# Reading substitutions in a minibinder

The target is a cyclic nucleotide-binding domain-containing protein.

Target sequence: MNTSVTSSILRALPAEHGERLMRSAREVSFPVGTRLFEEGRRADRFWIVRTGSVALDMRVPGRRAAVIETVGHNELVGWSWLFGPHTWHLGAEATSPVRAYEFDAEVVRAMCGADPALGMAVSQWVGDTVARRLRSARTRLLDMYAPYGSGSLR

Starting binder sequence: SEEIENALRQLVRFLREQVKKNPEAERGNGRYIYKLFAPFSEEEFERLLELLSEEDREFVRRLYRKYAGQ

A model of the two together, with the target as the first chain:
């Protein structure tokens, strides 16, 4: 296996941790329209997209699921697998043909438990995904006018 | 935004539990907490903390302050 290619996919992790993680992965393909997971189901697998796109969606009572984000090349498909109670808070569907690395979430969680340094690195890597979404939603989440600081002056 | 807010709560709680189980992890997680919130203004930071439980909020405040500039 080409170690440098594996490490470049997970560049946010130290190389030795990335190698260990990628050794647990296998390559999979999904036709367009495949549901990778459903909201409310157990988060027992996760993916990193190699090619294609995956839509993350949220169920709206009485309506079809609303797409809230699309993830592509080198992006993590979901993070609910890491945090207890390990239940998906979104659904995921391939919106194109997808090639991805697939991981067994229980195996990865066990690796993190057995090696605290790996666990910290993995949690921070997943946290970086959360942080990026938080920053990109910043204006909507925090009110467009919050950056001028008027709310905390007194 | 509800999904993003829930993700933030889960992440902070997870980090707090890690430090509780392993106090030696405080430095790494504290530096990460600072990194996570540093891009936000003080006002934005306070608004994000309002999304958290009291325990998680106090955890973030303590680590953010302690590991600032480290």
């Amino acid at each position: 296996m080409n170690t440098s290619v594996t490490s470049s996919i997970l560049r946010a992790l130290p190389a030795e941790h990335g190698e260990r993680l990628m050794r647990s992965a296998r390559e999979v393909s999904f036709p367009v329209g495949t549901r990778l997971f459903e909201e409310g189901r157990r988060a027992d697998r996760f993916w990193i997209v190699r090619t294609g796109s995956v839509a993350l969606d949220m169920r709206v009572p009485g309506r079809r699921a609303a797409v809230i984000e699309t993830v592509g090349h080198n992006e993590l498909v979901g993070w609910s697998w890491l945090f207890g109670p390990h239940t998906w808070h979104l659904g995921a569907e391939a919106t194109s043909p997808v090639r991805a690395y697939e991981f067994d979430a229980e195996v990865v969680r066990a690796m993190c438990g057995a090696d605290p340094a790996l666990g910290m690195a993995v949690s921070q890597w997943v946290g970086d995904t959360v942080a990026r979404r938080l920053r990109s939603a910043r204006t909507r989440l925090l009110d467009m006018y919050a950056p001028y600081g008027s709310g905390s002056l007194r | 935004s509800e999904e993003i807010e829930n993700a933030l709560r889960q992440l902070v709680r997870f980090l707090r539990e890690q430090v509780k189980k392993n106090p030696e992890a405080e430095r790494g997680n504290g530096r990460y907490i600072y990194k996570l919130f540093a891009p936000f203004s003080e006002e934005e930071f306070e608004r994000l903390l309002e999304l958290l439980s009291e325990e998680d909020r106090e955890f973030v405040r303590r680590l953010y302050r302690k590991y600032a500039g480290q």

All structures and binding outcomes here are computed, not measured.

## 1. S1->R, L36->I, E44->W

Binder S1 grazes target L141, binder L36 rests on target A131, and binder E44 pairs with target R138 while touching L142. What happens when all three change?

Predicted affinity is lower, so the starting design remains the incumbent. The mutant has no reliable pose. Losing the salt bridge may contribute, but no substitution is tested alone.

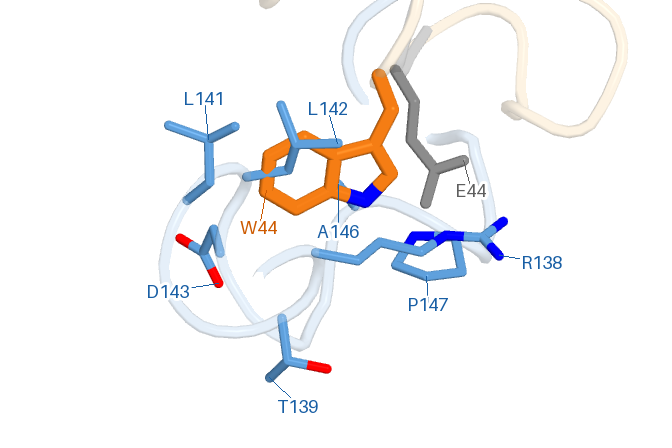
E44->W near target R138, L141 and L142, with the mutant overlaid on the earlier pose, the old side chain gray, the new one orange and target residues blue. In every panel, a dashed line is a polar contact in that particular model; the text goes by what most predictions agree on, which may be fewer bonds.

## 2. L8->N

Binder L8, in the first helix, lies against target L134. How does asparagine compare?

The modelled interface deteriorates, and the incumbent stays. No dependable pose emerges, probably because a polar amide is a poor partner for the target's leucine.

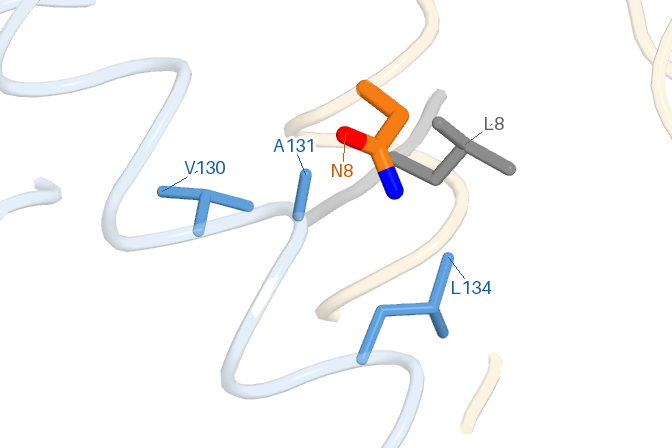
L8->N beside target V130, A131 and L134.

## 3. Y32->F

In the second helix, binder Y32 lies against target Q124 and G127 and hydrogen-bonds to their backbone and to D128. What does removing its hydroxyl do?

Predicted affinity is higher, making this the incumbent. Binder F32 keeps the Q124 and G127 packing without the hydrogen bonds, and binder I4 gains target R133. The ring seems to be what matters; the hydroxyl's bonds may not repay the cost of shedding water.

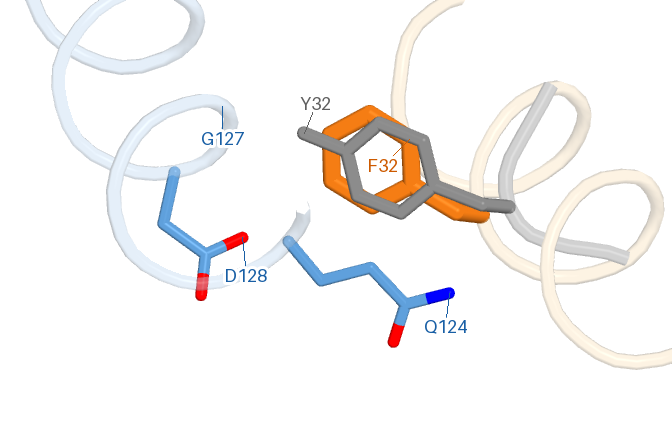
Y32->F against target Q124, G127 and D128.

## 4. Q10->F, N22->D, A25->K

Binder Q10 touches target F83 and hydrogen-bonds to H89, while binder N22 and A25 skim target P116 and M120. How do a ring and two charges fare?

The modelled interface deteriorates sharply, and the mutant is dropped. Its pose is uncertain, though charges beside nonpolar P116 and M120 are plausible liabilities.

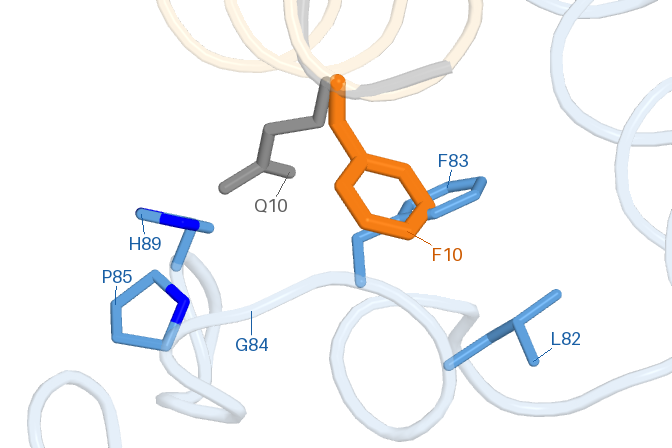
Q10->F near target F83, P85 and H89, overlaid on the earlier pose.

## 5. N6->Y, L11->F, N22->H

Binder N6 has no consistent partner, L11 contacts target F83, G127 and V130, and binder N22 brushes target P116. What follows from three aromatic replacements?

The modelled interface improves, and all three carry forward. Binder Y6 reaches target H89, binder F11 keeps target F83 and G127 but not V130, and binder H22 makes no lasting contact. Binder F32 also gains target D128. The added ring contact at position 6 may help, although it is not isolated.

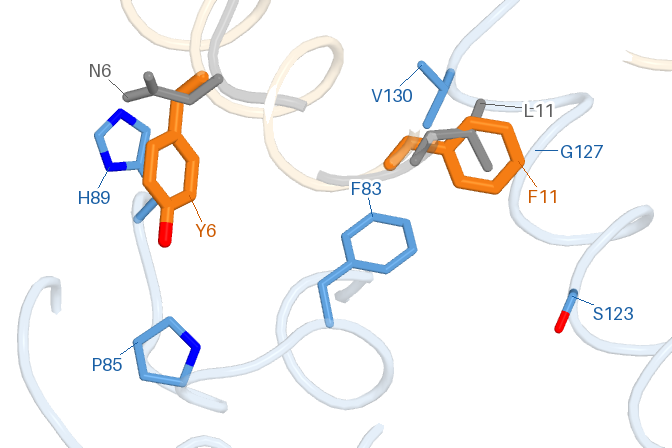
L11->F and N6->Y near target F83, P85, H89 and G127.

## 6. Q10->N, F11->L, F32->W

Binder Q10 and F11 share target F83, with F11 also on G127; binder F32 covers target Q124, G127 and D128. What does resizing them do?

Predicted affinity is much lower, and the incumbent holds. No trustworthy pose results. Leucine has already served at position 11, so suspicion falls more on the bulky tryptophan or the shortened amide.

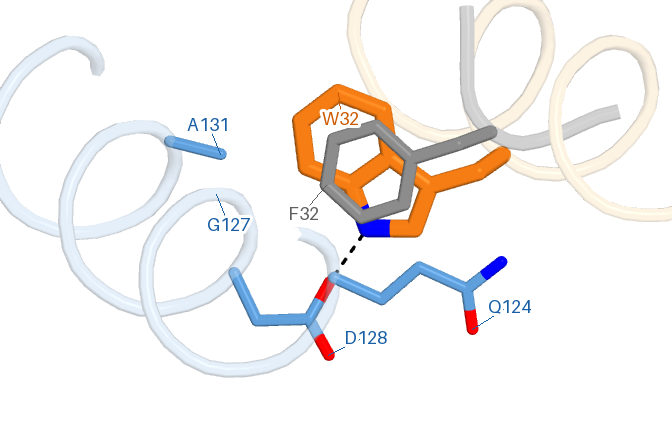
F32->W beside target Q124, G127, D128 and A131.

## 7. E2->S, I4->V, K35->R, F40->Y

Binder E2 grazes target H89, and binder K35 has no stable partner here. Binder I4 meets target R133, L134, A137 and L141; the binder's loop residue F40 meets target L134, R135 and R138. How does this set compare?

Predicted affinity is higher, giving a new incumbent. Binder V4 keeps the same partners, while S2 and R35 touch the target only lightly. Binder Y40 hydrogen-bonds to the backbone of target R135, though binder P39 loses its packing on that residue. The new bond is a possible source of the gain.

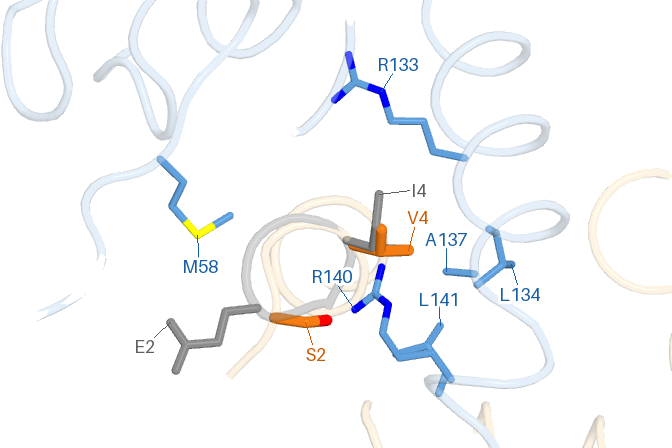
I4->V and E2->S near target R133, L134, A137 and L141.

## 8. E3->Q, A7->E, E44->L

Binder E3 pairs with target R133 and touches M58, I68 and L90. Binder A7 sits on target W79, and binder E44 pairs with target R138 beside L142. What does rearranging the charges do?

The modelled interface deteriorates greatly, so nothing is kept. Binder E7 takes over the bridge to target R133, and binder Q3 hydrogen-bonds to target H89. Binder L44 touches target R138 without charge pairing, and target L142 loses binder positions 44, 47 and 48. A loosened third helix and a carboxylate against W79 could both hurt.

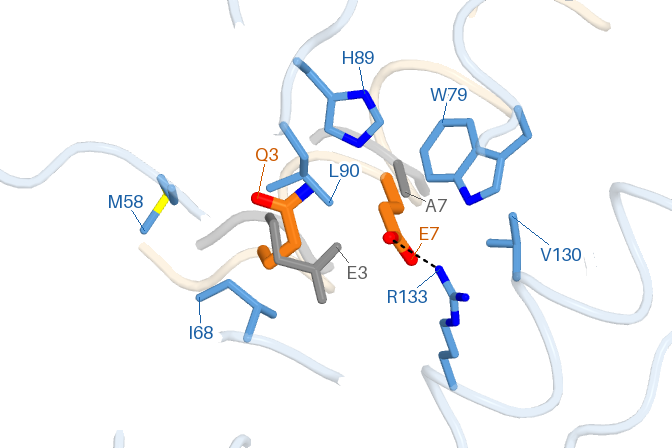
E3->Q and A7->E near target W79, H89, L90 and R133.

## 9. K21->A, A25->L, E50->Q

Binder K21 and E50 lack steady partners, and A25 only just reaches target M120. What is the result?

The modelled interface improves, and this mutant becomes the incumbent. Binder L25 covers target P116 and M120, while binder N29 gains target M120 and binder F14 meets target S123. Positions 21 and 50 still make no steady contact, so leucine filling a nonpolar patch is the likeliest explanation.

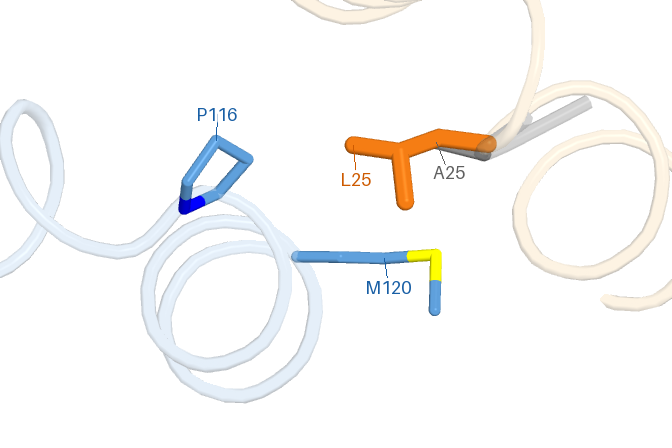
A25->L against target P116 and M120.

## 10. L15->E, H22->W, E44->D

Binder L15 skims target S123, and binder H22 now rests on target P116. Binder E44 bridges to target R138 and touches L142 and M144. How do these replacements fare?

Predicted affinity is far lower; the incumbent stays. Binder E15 hydrogen-bonds to target S123 and binder W22 keeps target P116, but binder D44 retains only target L142. Binder P39 and Y40 lose their hydrogen bonds to the target. Aspartate may be too short for the salt bridge, and E15 may disturb the binder's own core.

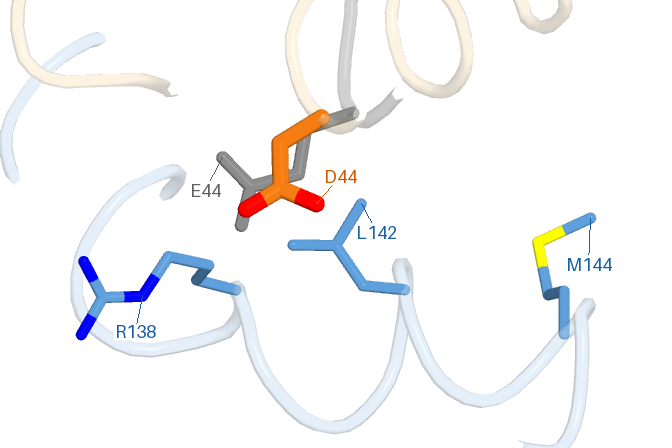
E44->D near target R138, L142 and M144.

## 11. F32->T

Binder F32 lies across target Q124 and G127. What does threonine do here?

The modelled interface deteriorates, so phenylalanine stays. Binder T32 merely brushes target Q124, and binder F14 and P39 lose contacts, although F11 gains target V130. Glycine leaves a flat patch on the target helix that a ring can cover and threonine probably cannot.

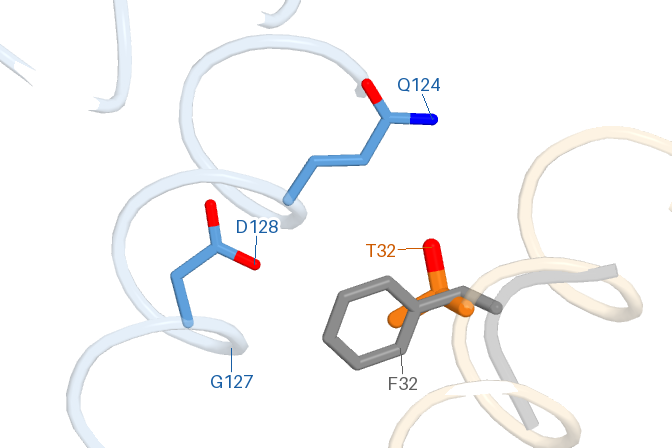
F32->T beside target Q124, G127 and D128.

## 12. Q10->G, F11->L, F14->L

Binder Q10, F11 and F14 all touch target F83. Binder F11 also meets target S123 and G127, and binder F14 meets target L82 and S123. What does shrinking all three do?

Predicted affinity is higher, and the mutant takes over as incumbent. Binder L11 contacts target F83, G127 and V130, binder L14 keeps target L82 and F83, and binder G10 hardly touches. Binder Q18 gains hydrogen bonds to target G119 and S123, as does binder N29 to target Q124. The smaller side chains together may let the helices settle closer.

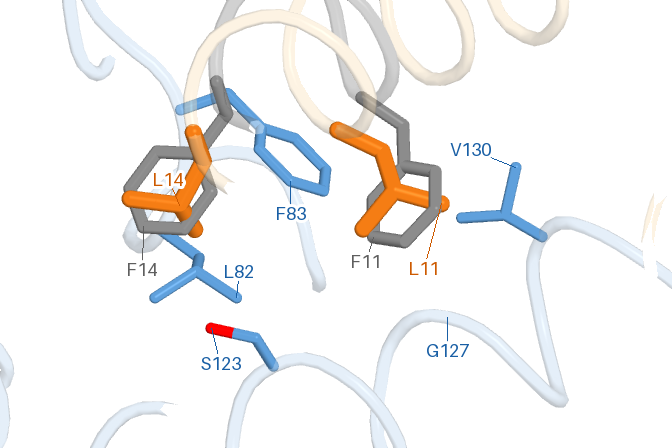
F11->L and F14->L near target L82, F83, G127 and V130.

## 13. A7->L, Y40->F, E46->G

Binder A7 touches target W79 and V130, and binder E46 has no regular partner. Binder Y40 contacts target L134, R138 and L142 and bonds to the R135 backbone. What changes?

Predicted affinity is essentially unchanged, and the incumbent remains. Binder L7 adds target F83, while binder F40 loses the hydrogen bond and target L142. These effects may cancel, or each may be small.

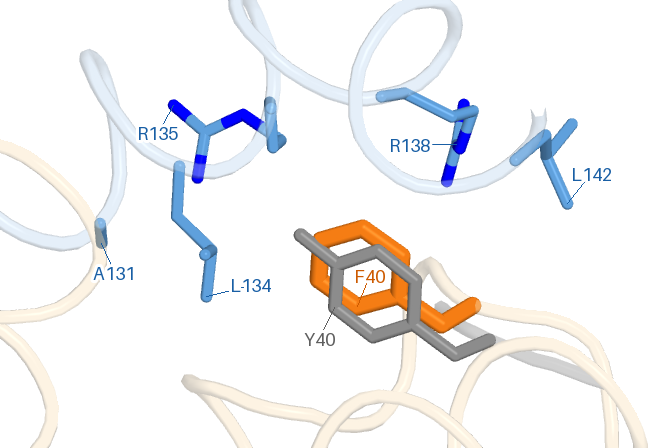
Y40->F near target L134, R135, R138 and L142.

## 14. H22->W, E44->Y, R47->L

Binder H22 touches target P116, binder E44 engages target R138 and L142, and binder R47 lies on target M144 and Y145. How do less polar replacements compare?

The modelled interface holds about level, so the incumbent is retained. Binder W22 keeps target P116. Binder Y44 bonds to the backbone of target L134 and contacts R138, L141 and L142, while binder L47 meets target L141, L142 and Y145. Broader packing apparently offsets the lost salt bridge and binder P39's lost contacts.

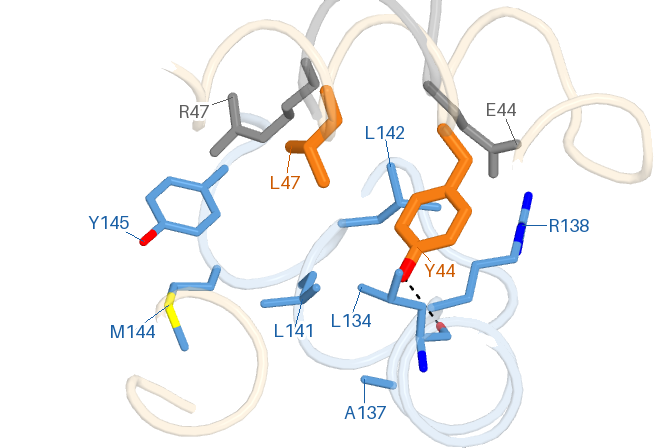
E44->Y and R47->L near target L134, R138, L141, L142 and Y145.

## 15. Q18->K, L36->A, P39->E

Binder Q18 hydrogen-bonds to target G119 and S123, and binder L36 rests on target A131. Binder P39 touches target R135 and makes a backbone bond to R138. What is the effect?

Predicted affinity is lower, and the mutant is set aside. Binder E39 gains a salt bridge to target R135, but binder K18 loses the hydrogen bonds and A36 has no steady contact. Packing on target L134 and F83 also thins. The new charge pair seems too little compensation.

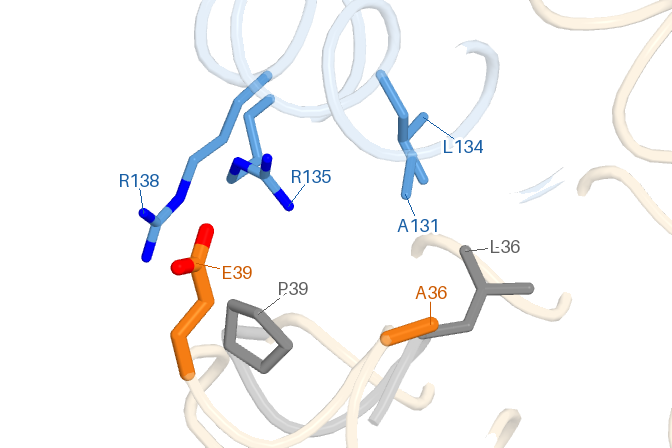
P39->E and L36->A near target A131, R135 and R138.

## 16. E3->K, L11->N, S41->D

Binder E3 hydrogen-bonds to target W79 and touches H89 and L90. Binder L11 meets target F83, G127 and V130, and binder S41 grazes target R138. How does this combination fare?

The modelled interface deteriorates, leaving the incumbent in place. Binder K3 pairs with target E39 but loses W79. Binder N11 keeps target F83 and bonds to the S123 backbone, but leaves G127 and V130; binder L8 loses target L134. New polar bonds probably fail to replace the nonpolar packing.

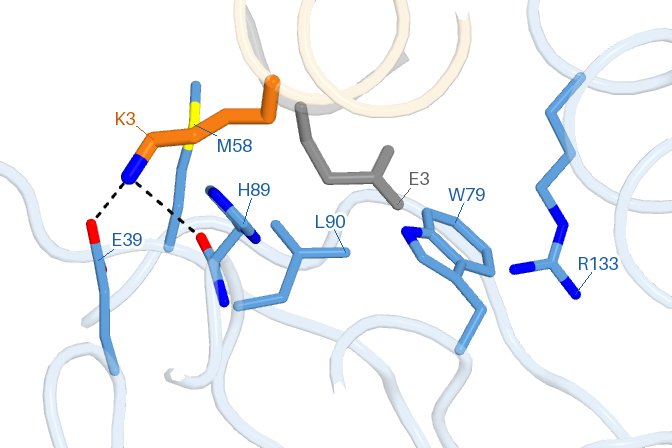
E3->K near target E39, W79, H89 and L90.

## What the predictions favor

Mutant 12 is the best overall, with a confidently modelled interface and far higher predicted affinity than the start.

Final binder sequence: SSEVEYALRGLVRLLREQVKAHPELERGNGRFIYRLFAPYSEEEFERLLQLLSEEDREFVRRLYRKYAGQ

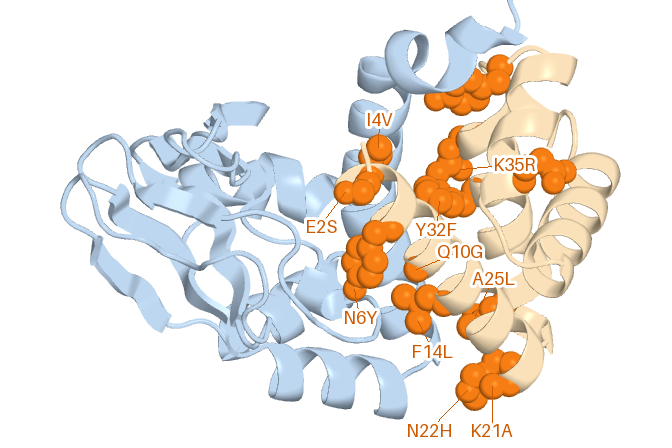
The final complex, with the target pale blue, the binder pale orange and side chains that differ from the start as orange spheres.

The predictions favor a nonpolar first-helix face, with binder V4, A7, L8, L11 and L14 covering target W79, L82, F83, V130 and L134. At binder position 32, phenylalanine over target G127 outperforms both tyrosine and threonine. Apart from positions 8 and 32, the evidence comes from grouped substitutions and is less certain.

The better models place binder L25 on target P116 and M120, binder L36 on target A131, and an aromatic binder residue 40 against target L134 and R138. Around this core, binder E3, Y6, Q18 and N29 supply hydrogen bonds. Binder position 44 appears to need either glutamate to reach target R138 or tyrosine, tested alongside L47, to pack broadly.

The predictions argue against asparagine at binder position 8 and, more tentatively, against a polar residue at 11, charges at 7 or 25, tryptophan at 32, aspartate at 44, and trading nonpolar packing for a new salt bridge.